Q: The target is an EVE domain-containing protein, possibly just one domain: MSYWLVKSEPSVWSWDQQVAKGSKGEAWTGVRNYTARQNLVAMKKGELAFYYHSNEGKEIVGIAEIIKEAYPDPTDKTGKFVCVDIKAHKPFKTPVTLAAIKVDPKLAEMALVKQSRLSVQPVTPEEWKHICKLGGV

The starting nanobody, numbered sequentially, is: EVQLVESGGGLVQPGGSLRLSCAASDYIDERSATGWYRQAPGKGREFVAAIAYDDRTTYADSVKGRFTISRDNSKNTVYLQMNSLRAEDTAVYYCAAWFRGSDDEKYWGQGTQVTVSS

Co-folded model of the target and the binder:
Amino acid sequence: MSYWLVKSEPSVWSWDQQVAKGSKGEAWTGVRNYTARQNLVAMKKGELAFYYHSNEGKEIVGIAEIIKEAYPDPTDKTGKFVCVDIKAHKPFKTPVTLAAIKVDPKLAEMALVKQSRLSVQPVTPEEWKHICKLGGV
Amino acid sequence: EVQLVESGGGLVQPGGSLRLSCAASDYIDERSATGWYRQAPGKGREFVAAIAYDDRTTYADSVKGRFTISRDNSKNTVYLQMNSLRAEDTAVYYCAAWFRGSDDEKYWGQGTQVTVSS
Repeated sequence: MSYWLVKSEPSVWSWDQQVAKGSKGEAWTGVRNYTARQNLVAMKKGELAFYYHSNEGKEIVGIAEIIKEAYPDPTDKTGKFVCVDIKAHKPFKTPVTLAAIKVDPKLAEMALVKQSRLSVQPVTPEEWKHICKLGGV
Repeated sequence: EVQLVESGGGLVQPGGSLRLSCAASDYIDERSATGWYRQAPGKGREFVAAIAYDDRTTYADSVKGRFTISRDNSKNTVYLQMNSLRAEDTAVYYCAAWFRGSDDEKYWGQGTQVTVSS
């Protein structure tokens, strides 16, 4: 089972807005980076992703679940990019800030730290477990 | 790919008004924001204003009460109404668009010059 992280500016699409979509979830559209696209293609239904608030938030606030595997992104007229559907799965009890992640030696090689421009990225099982502990889940 | 074209810049006296337009070549995704940045000579780009897909607006403190951002979805166009212009508002104004899934990879227009001078 693979673990993931997805980024969203809370001013564009927040965790609370994602929670409000309920079990129906939301198509995760708008990805235009090829590496992020390939990560979406690799996602399997039932896999989990950290929900990271970028820009204004800079913290992981919850866990989302992939509920539909990759299909053409309807907002992309070129046909090159894909989306998945996600739903909110579980909120963190304590948000885990980027600042805390950057100083944690267990997370030094995390893609969130090393590839700051990648909006959809893999998380290792060890990183996943550690961050869940920090977030109280 | 979204292409953004700014227009409406020019020379204006202090206290005057200008309306900038940003036309998108393609529709803007439901989960997105469009906004304005500006760059004065010798400075970095600074945020001016943004409007999200659900009409939530955000303004830099330096322009609150003087600038208004709005959107016409039928024309894929975002407007920046700039009132009570000051010399310090002189800059190249850039339209930008960003999406939920690609916020670190903003789309940028070419820029339009605004000059406030007596």

A: All structures and binding outcomes here are computed, not measured in an assay.

Q: What does D54L, in the binder's CDR2, do?

A: Predicted binding is reduced. D54 only grazes target Q17, yet with leucine the model finds no reliable pose. That faint contact hardly explains the loss.

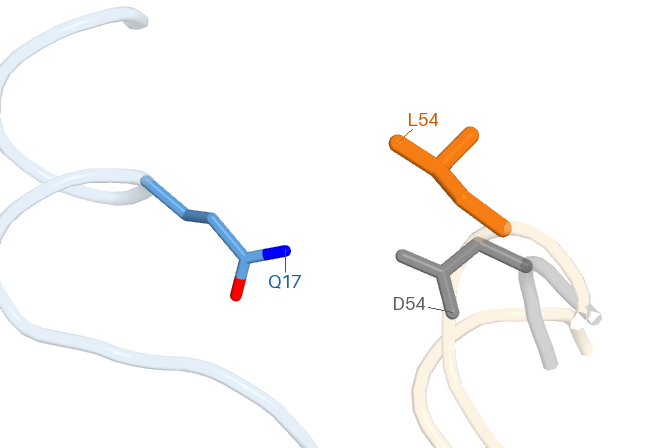
D54L near target Q17, with the old side chain gray, the new one orange and target residues blue. Dashes in these pictures mark polar contacts in a single prediction; the text counts only contacts that most of the models share.

Q: And E105D, in CDR3?

A: This candidate is less likely to bind than the start, by the model. E105 rests against target N33 and hydrogen-bonds to it. Aspartate may fall short, and no dependable pose emerges.

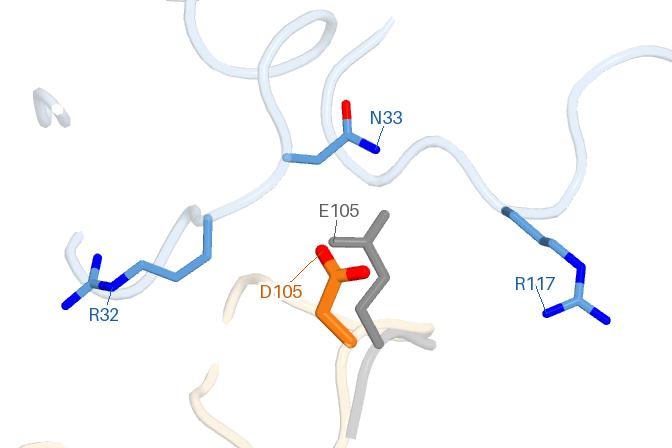
E105D with target R32, N33 and R117.

Q: What about D26E in CDR1 with D104S in CDR3?

A: Predicted binding is improved, and this becomes the reference. Binder position 26 gives up its salt bridge to target K77. Position 104 loses another, to target K7, but still lies against R117. These losses don't explain the gain, and neither swap can be credited alone.

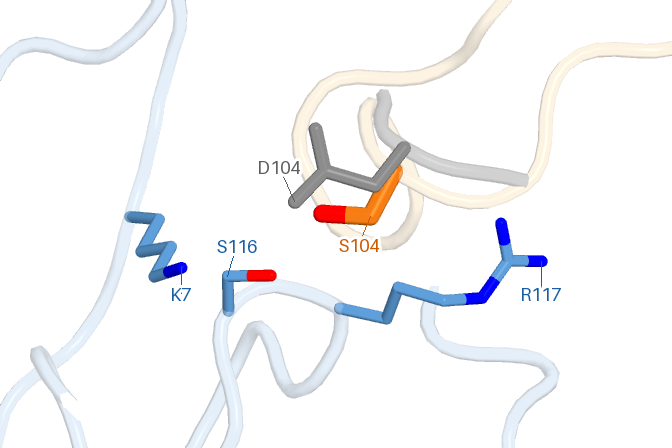
D104S with target K7, S116 and R117.

Q: How does A52L in CDR2 fare with D103Y in CDR3?

A: The pair is expected to reduce affinity sharply. In the reference, A52 brushes target S11, while D103 hydrogen-bonds to target S54 beside the like-charged E9. The candidate cannot be placed confidently, perhaps because the larger side chains crowd the interface.

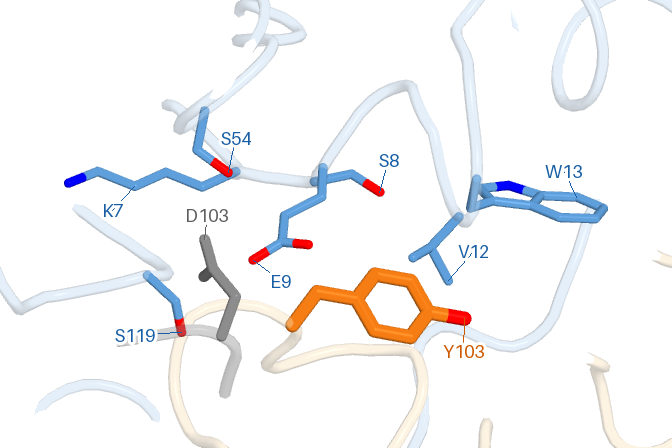
D103Y with target residues including E9 and S54.

Q: What happens with R100N, in CDR3?

A: Predicted binding is greatly reduced. R100 lies against target W13, E26 and W28, forms a salt bridge with that glutamate, and hydrogen-bonds to T29 and the A27 backbone. Short, neutral asparagine probably cannot do this work, and the pose becomes uncertain.

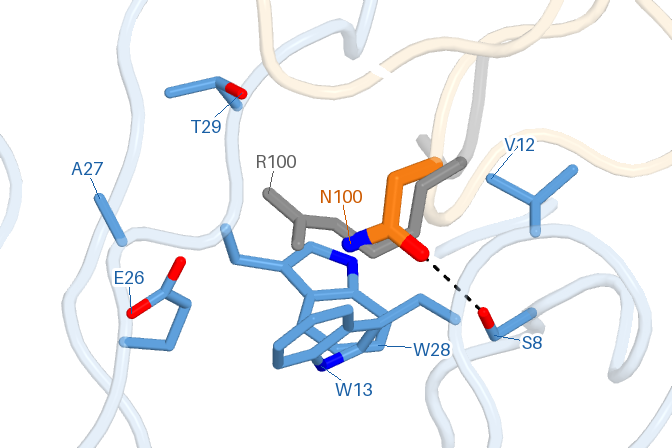
R100N with target residues including W13, E26 and W28.

Q: Suppose CDR2's Y53I joins F99M and R100F in CDR3?

A: The model makes binding much less likely. F100 keeps the packing and adds target V12, but loses the salt bridge and hydrogen bonds. I53 gives up tyrosine's hold on target W13 and Q17, and binder R31 also leaves W13. M99 trades a faint touch on target G30 for one on V12. Greasy contact apparently cannot replace the polar bonds, though blame cannot be divided.

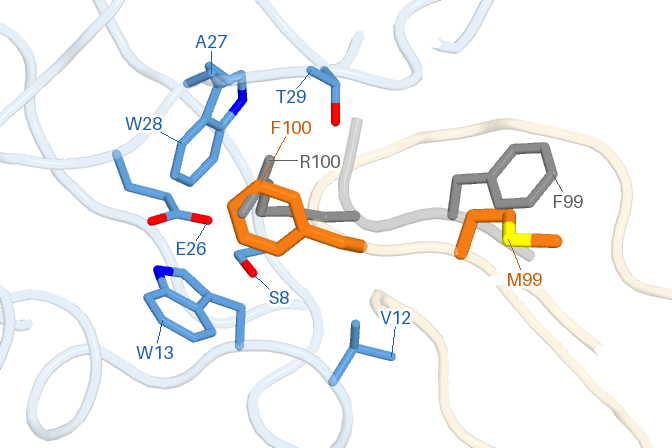
R100F and F99M with target residues including V12, W13, E26 and W28.

Q: What of S102T, D103S and Y107N, all in CDR3?

A: Predicted binding is strongly reduced. In the reference, S102 hydrogen-bonds to the target's G30 backbone and D103 to its S54, while Y107 skims R32. The candidate has no trustworthy pose, so the cause is unresolved.

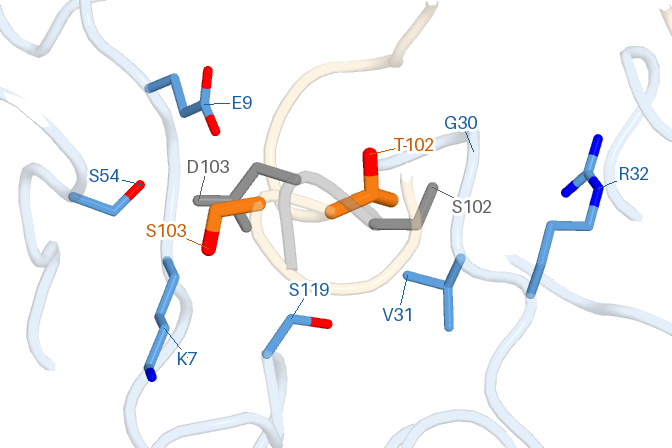
D103S and S102T with target residues including G30 and S54.

Q: And F99Y alone?

A: It is expected to reduce affinity greatly. Where phenylalanine just reaches target G30, tyrosine presses on G30 and T75, and binder S104 gains a hydrogen bond to the target's R117 backbone. The added contacts leave the drop unexplained.

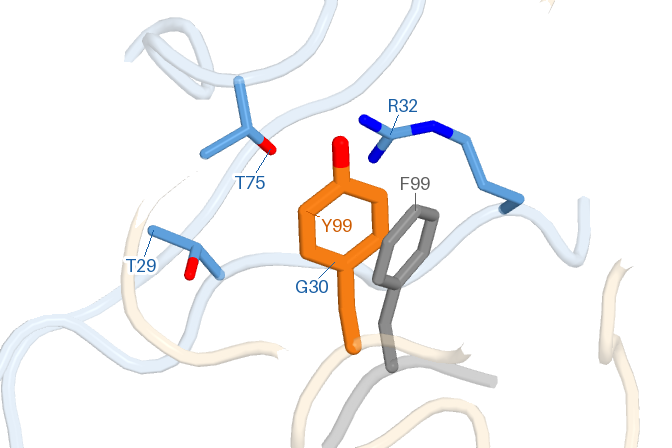
F99Y with target T29, G30, R32 and T75.

Q: How about R100K with its neighbor G101E?

A: Binding is less likely, by the model. The pose shifts: K100 lies against target S8, V12 and W13, without the E26 salt bridge. E101 packs against target V31 and S119, still hydrogen-bonding to the latter. Binder Y53 slides from target W13 to V12, and binder W98 switches its hydrogen bond from E9 to S11. A side chain replacing glycine may displace the loop.

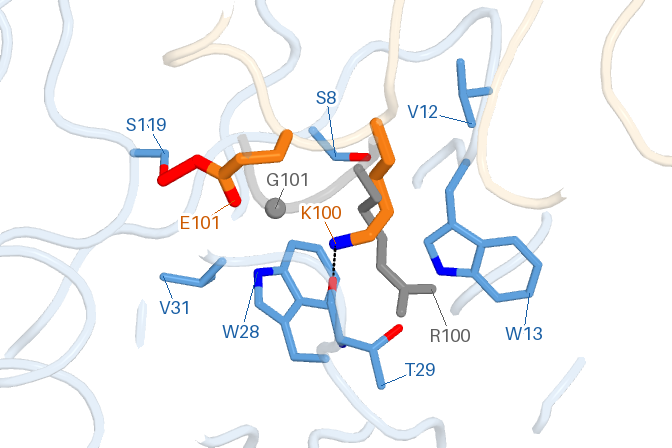
R100K and G101E with target residues including W13, V31 and S119.

Q: What does R56T do in CDR2?

A: Predicted binding is heavily reduced, with no settled pose. R56 hydrogen-bonds to the backbone of target S11 and V12, which threonine is probably too short to reach.

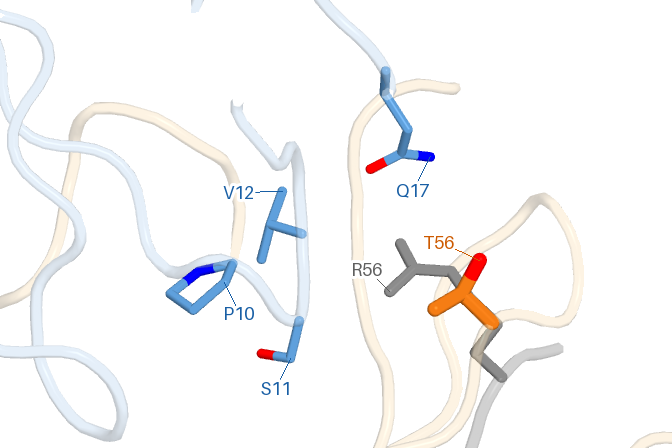
R56T with target P10, S11, V12 and Q17.

Q: And E30S, in CDR1?

A: Predicted binding is essentially unchanged, so the reference stays. Either side chain rests on target T75, suggesting the charge matters little. Binder Y37 gains a hydrogen bond to target N55, without evident benefit.

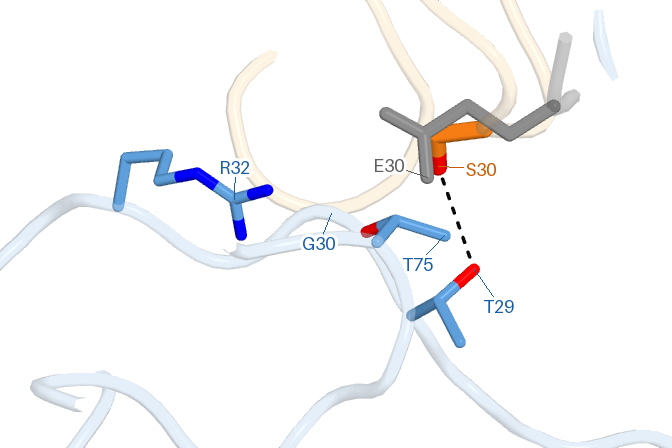
E30S with target T29, G30, R32 and T75.

Q: What about CDR1's I28T together with R100K and D103G?

A: The combination is expected to enhance affinity and becomes the reference. T28 lightly meets target T75 and K77, where isoleucine had no stable contact. K100 keeps arginine's packing, its salt bridge to target E26 and its bond to A27, though not to T29. G103 bonds to target S54 through its backbone and removes an acid beside E9, plausibly easing repulsion.

Elsewhere, binder A33 meets target V12, binder W98 bonds to S11, and binder S104 leaves R117 for a backbone bond to N55. No single swap earns the credit, but lysine evidently can fit at 100.

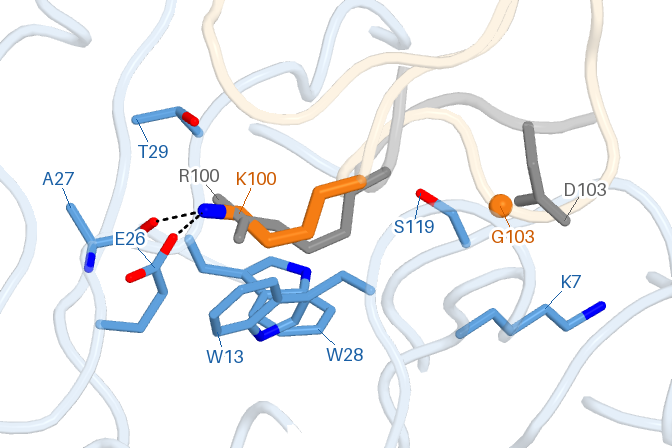
R100K and D103G with target residues including W13, E26 and W28.

Q: What does E105D do on this reference?

A: Predicted binding is improved, and the swap is kept. E105 now makes a salt bridge with target R117, which aspartate only brushes, so the contacts don't explain the gain. The same swap hurt the starting design's prediction, suggesting its effect depends on the surrounding loop.

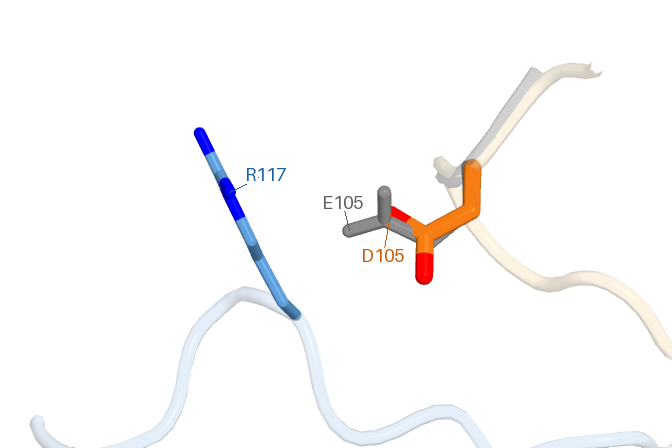
E105D with target R117.

Q: And A52S with T58K, in CDR2?

A: By the model, this candidate is less likely to bind, and is dropped. Serine grazes target S11 as alanine does. K58 gains a salt bridge to target E56, where threonine had no lasting contact. However, binder T28 and D29 lose hydrogen bonds to the target's T75 backbone and T29 respectively, and D29 stops packing on T75, which may outweigh the gain.

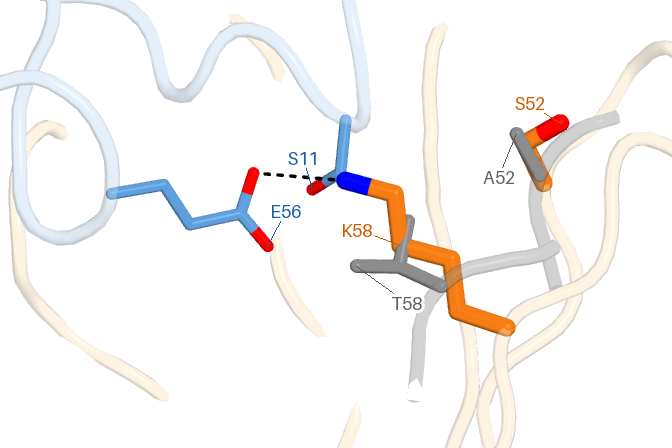
T58K and A52S with target S11 and E56.

Q: How do R31Y in CDR1 and W98E in CDR3 fare?

A: They are expected to reduce affinity severely, and no convincing pose remains. R31 lies on target W13 and pairs with target E26, despite nearby K21. W98 covers target E9 and V12, hydrogen-bonding to E9 and S11. Losing either could matter, and E98 might also repel E9.

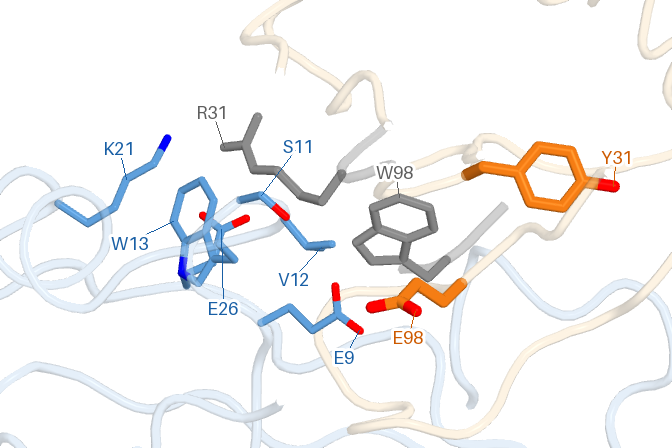
W98E and R31Y with target residues including E9, V12, W13 and E26.

Q: What about Y53T, in CDR2?

A: Predicted binding is markedly reduced. Tyrosine rests on target W13 and hydrogen-bonds to Q17, while threonine holds neither. Binder T28 and D29 also lose their grip on target T75 and T29. As with isoleucine here, the missing ring and reach are a likely cause.

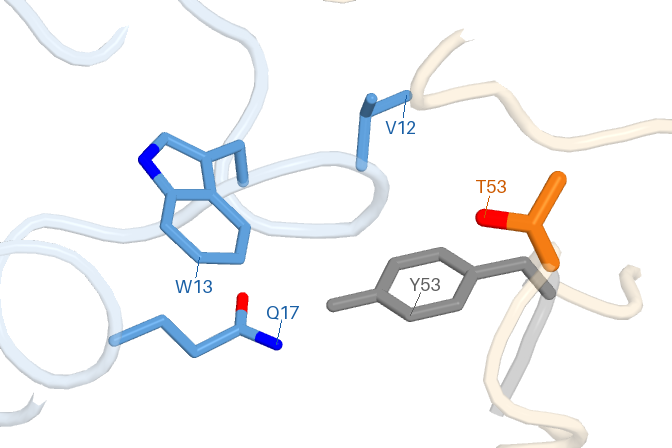
Y53T with target V12, W13 and Q17.

Q: Which design is best overall?

A: The one carrying D26E, I28T, R100K, D103G, D104S and E105D. It has a confident modelled interface and greatly improved predicted binding over the start: EVQLVESGGGLVQPGGSLRLSCAASEYTDERSATGWYRQAPGKGREFVAAIAYDDRTTYADSVKGRFTISRDNSKNTVYLQMNSLRAEDTAVYYCAAWFKGSGSDKYWGQGTQVTVSS

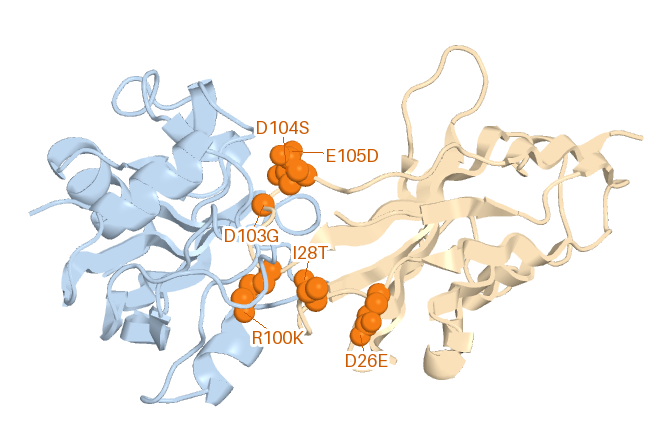
The final complex, target pale blue and binder pale orange, with side chains differing from the start as orange spheres.

Q: What does this target want from a binder?

A: The predictions favor a long, positive side chain at binder position 100, lying against target W13 and W28 and pairing with E26, joined by binder R31. They favor the binder's aromatic Y53 at target W13 and Q17, its W98 over E9 and V12, and its long R56 bonding to the S11 and V12 backbone.

In CDR3, the favored design has glycines at 101 and 103 and serine at 104, all bonding through their backbones, followed by D105, with K106 pairing with target E9. In CDR1, polar T28 and D29 hold target T75 and T29.

The predictions argue against shrinking binder positions 53 or 56, neutralizing 100, or introducing L54 or Y99. More tentatively, they disfavor bulk at 52, 101 and 103, and acids facing target E9. An extra salt bridge alone does not ensure better predicted binding.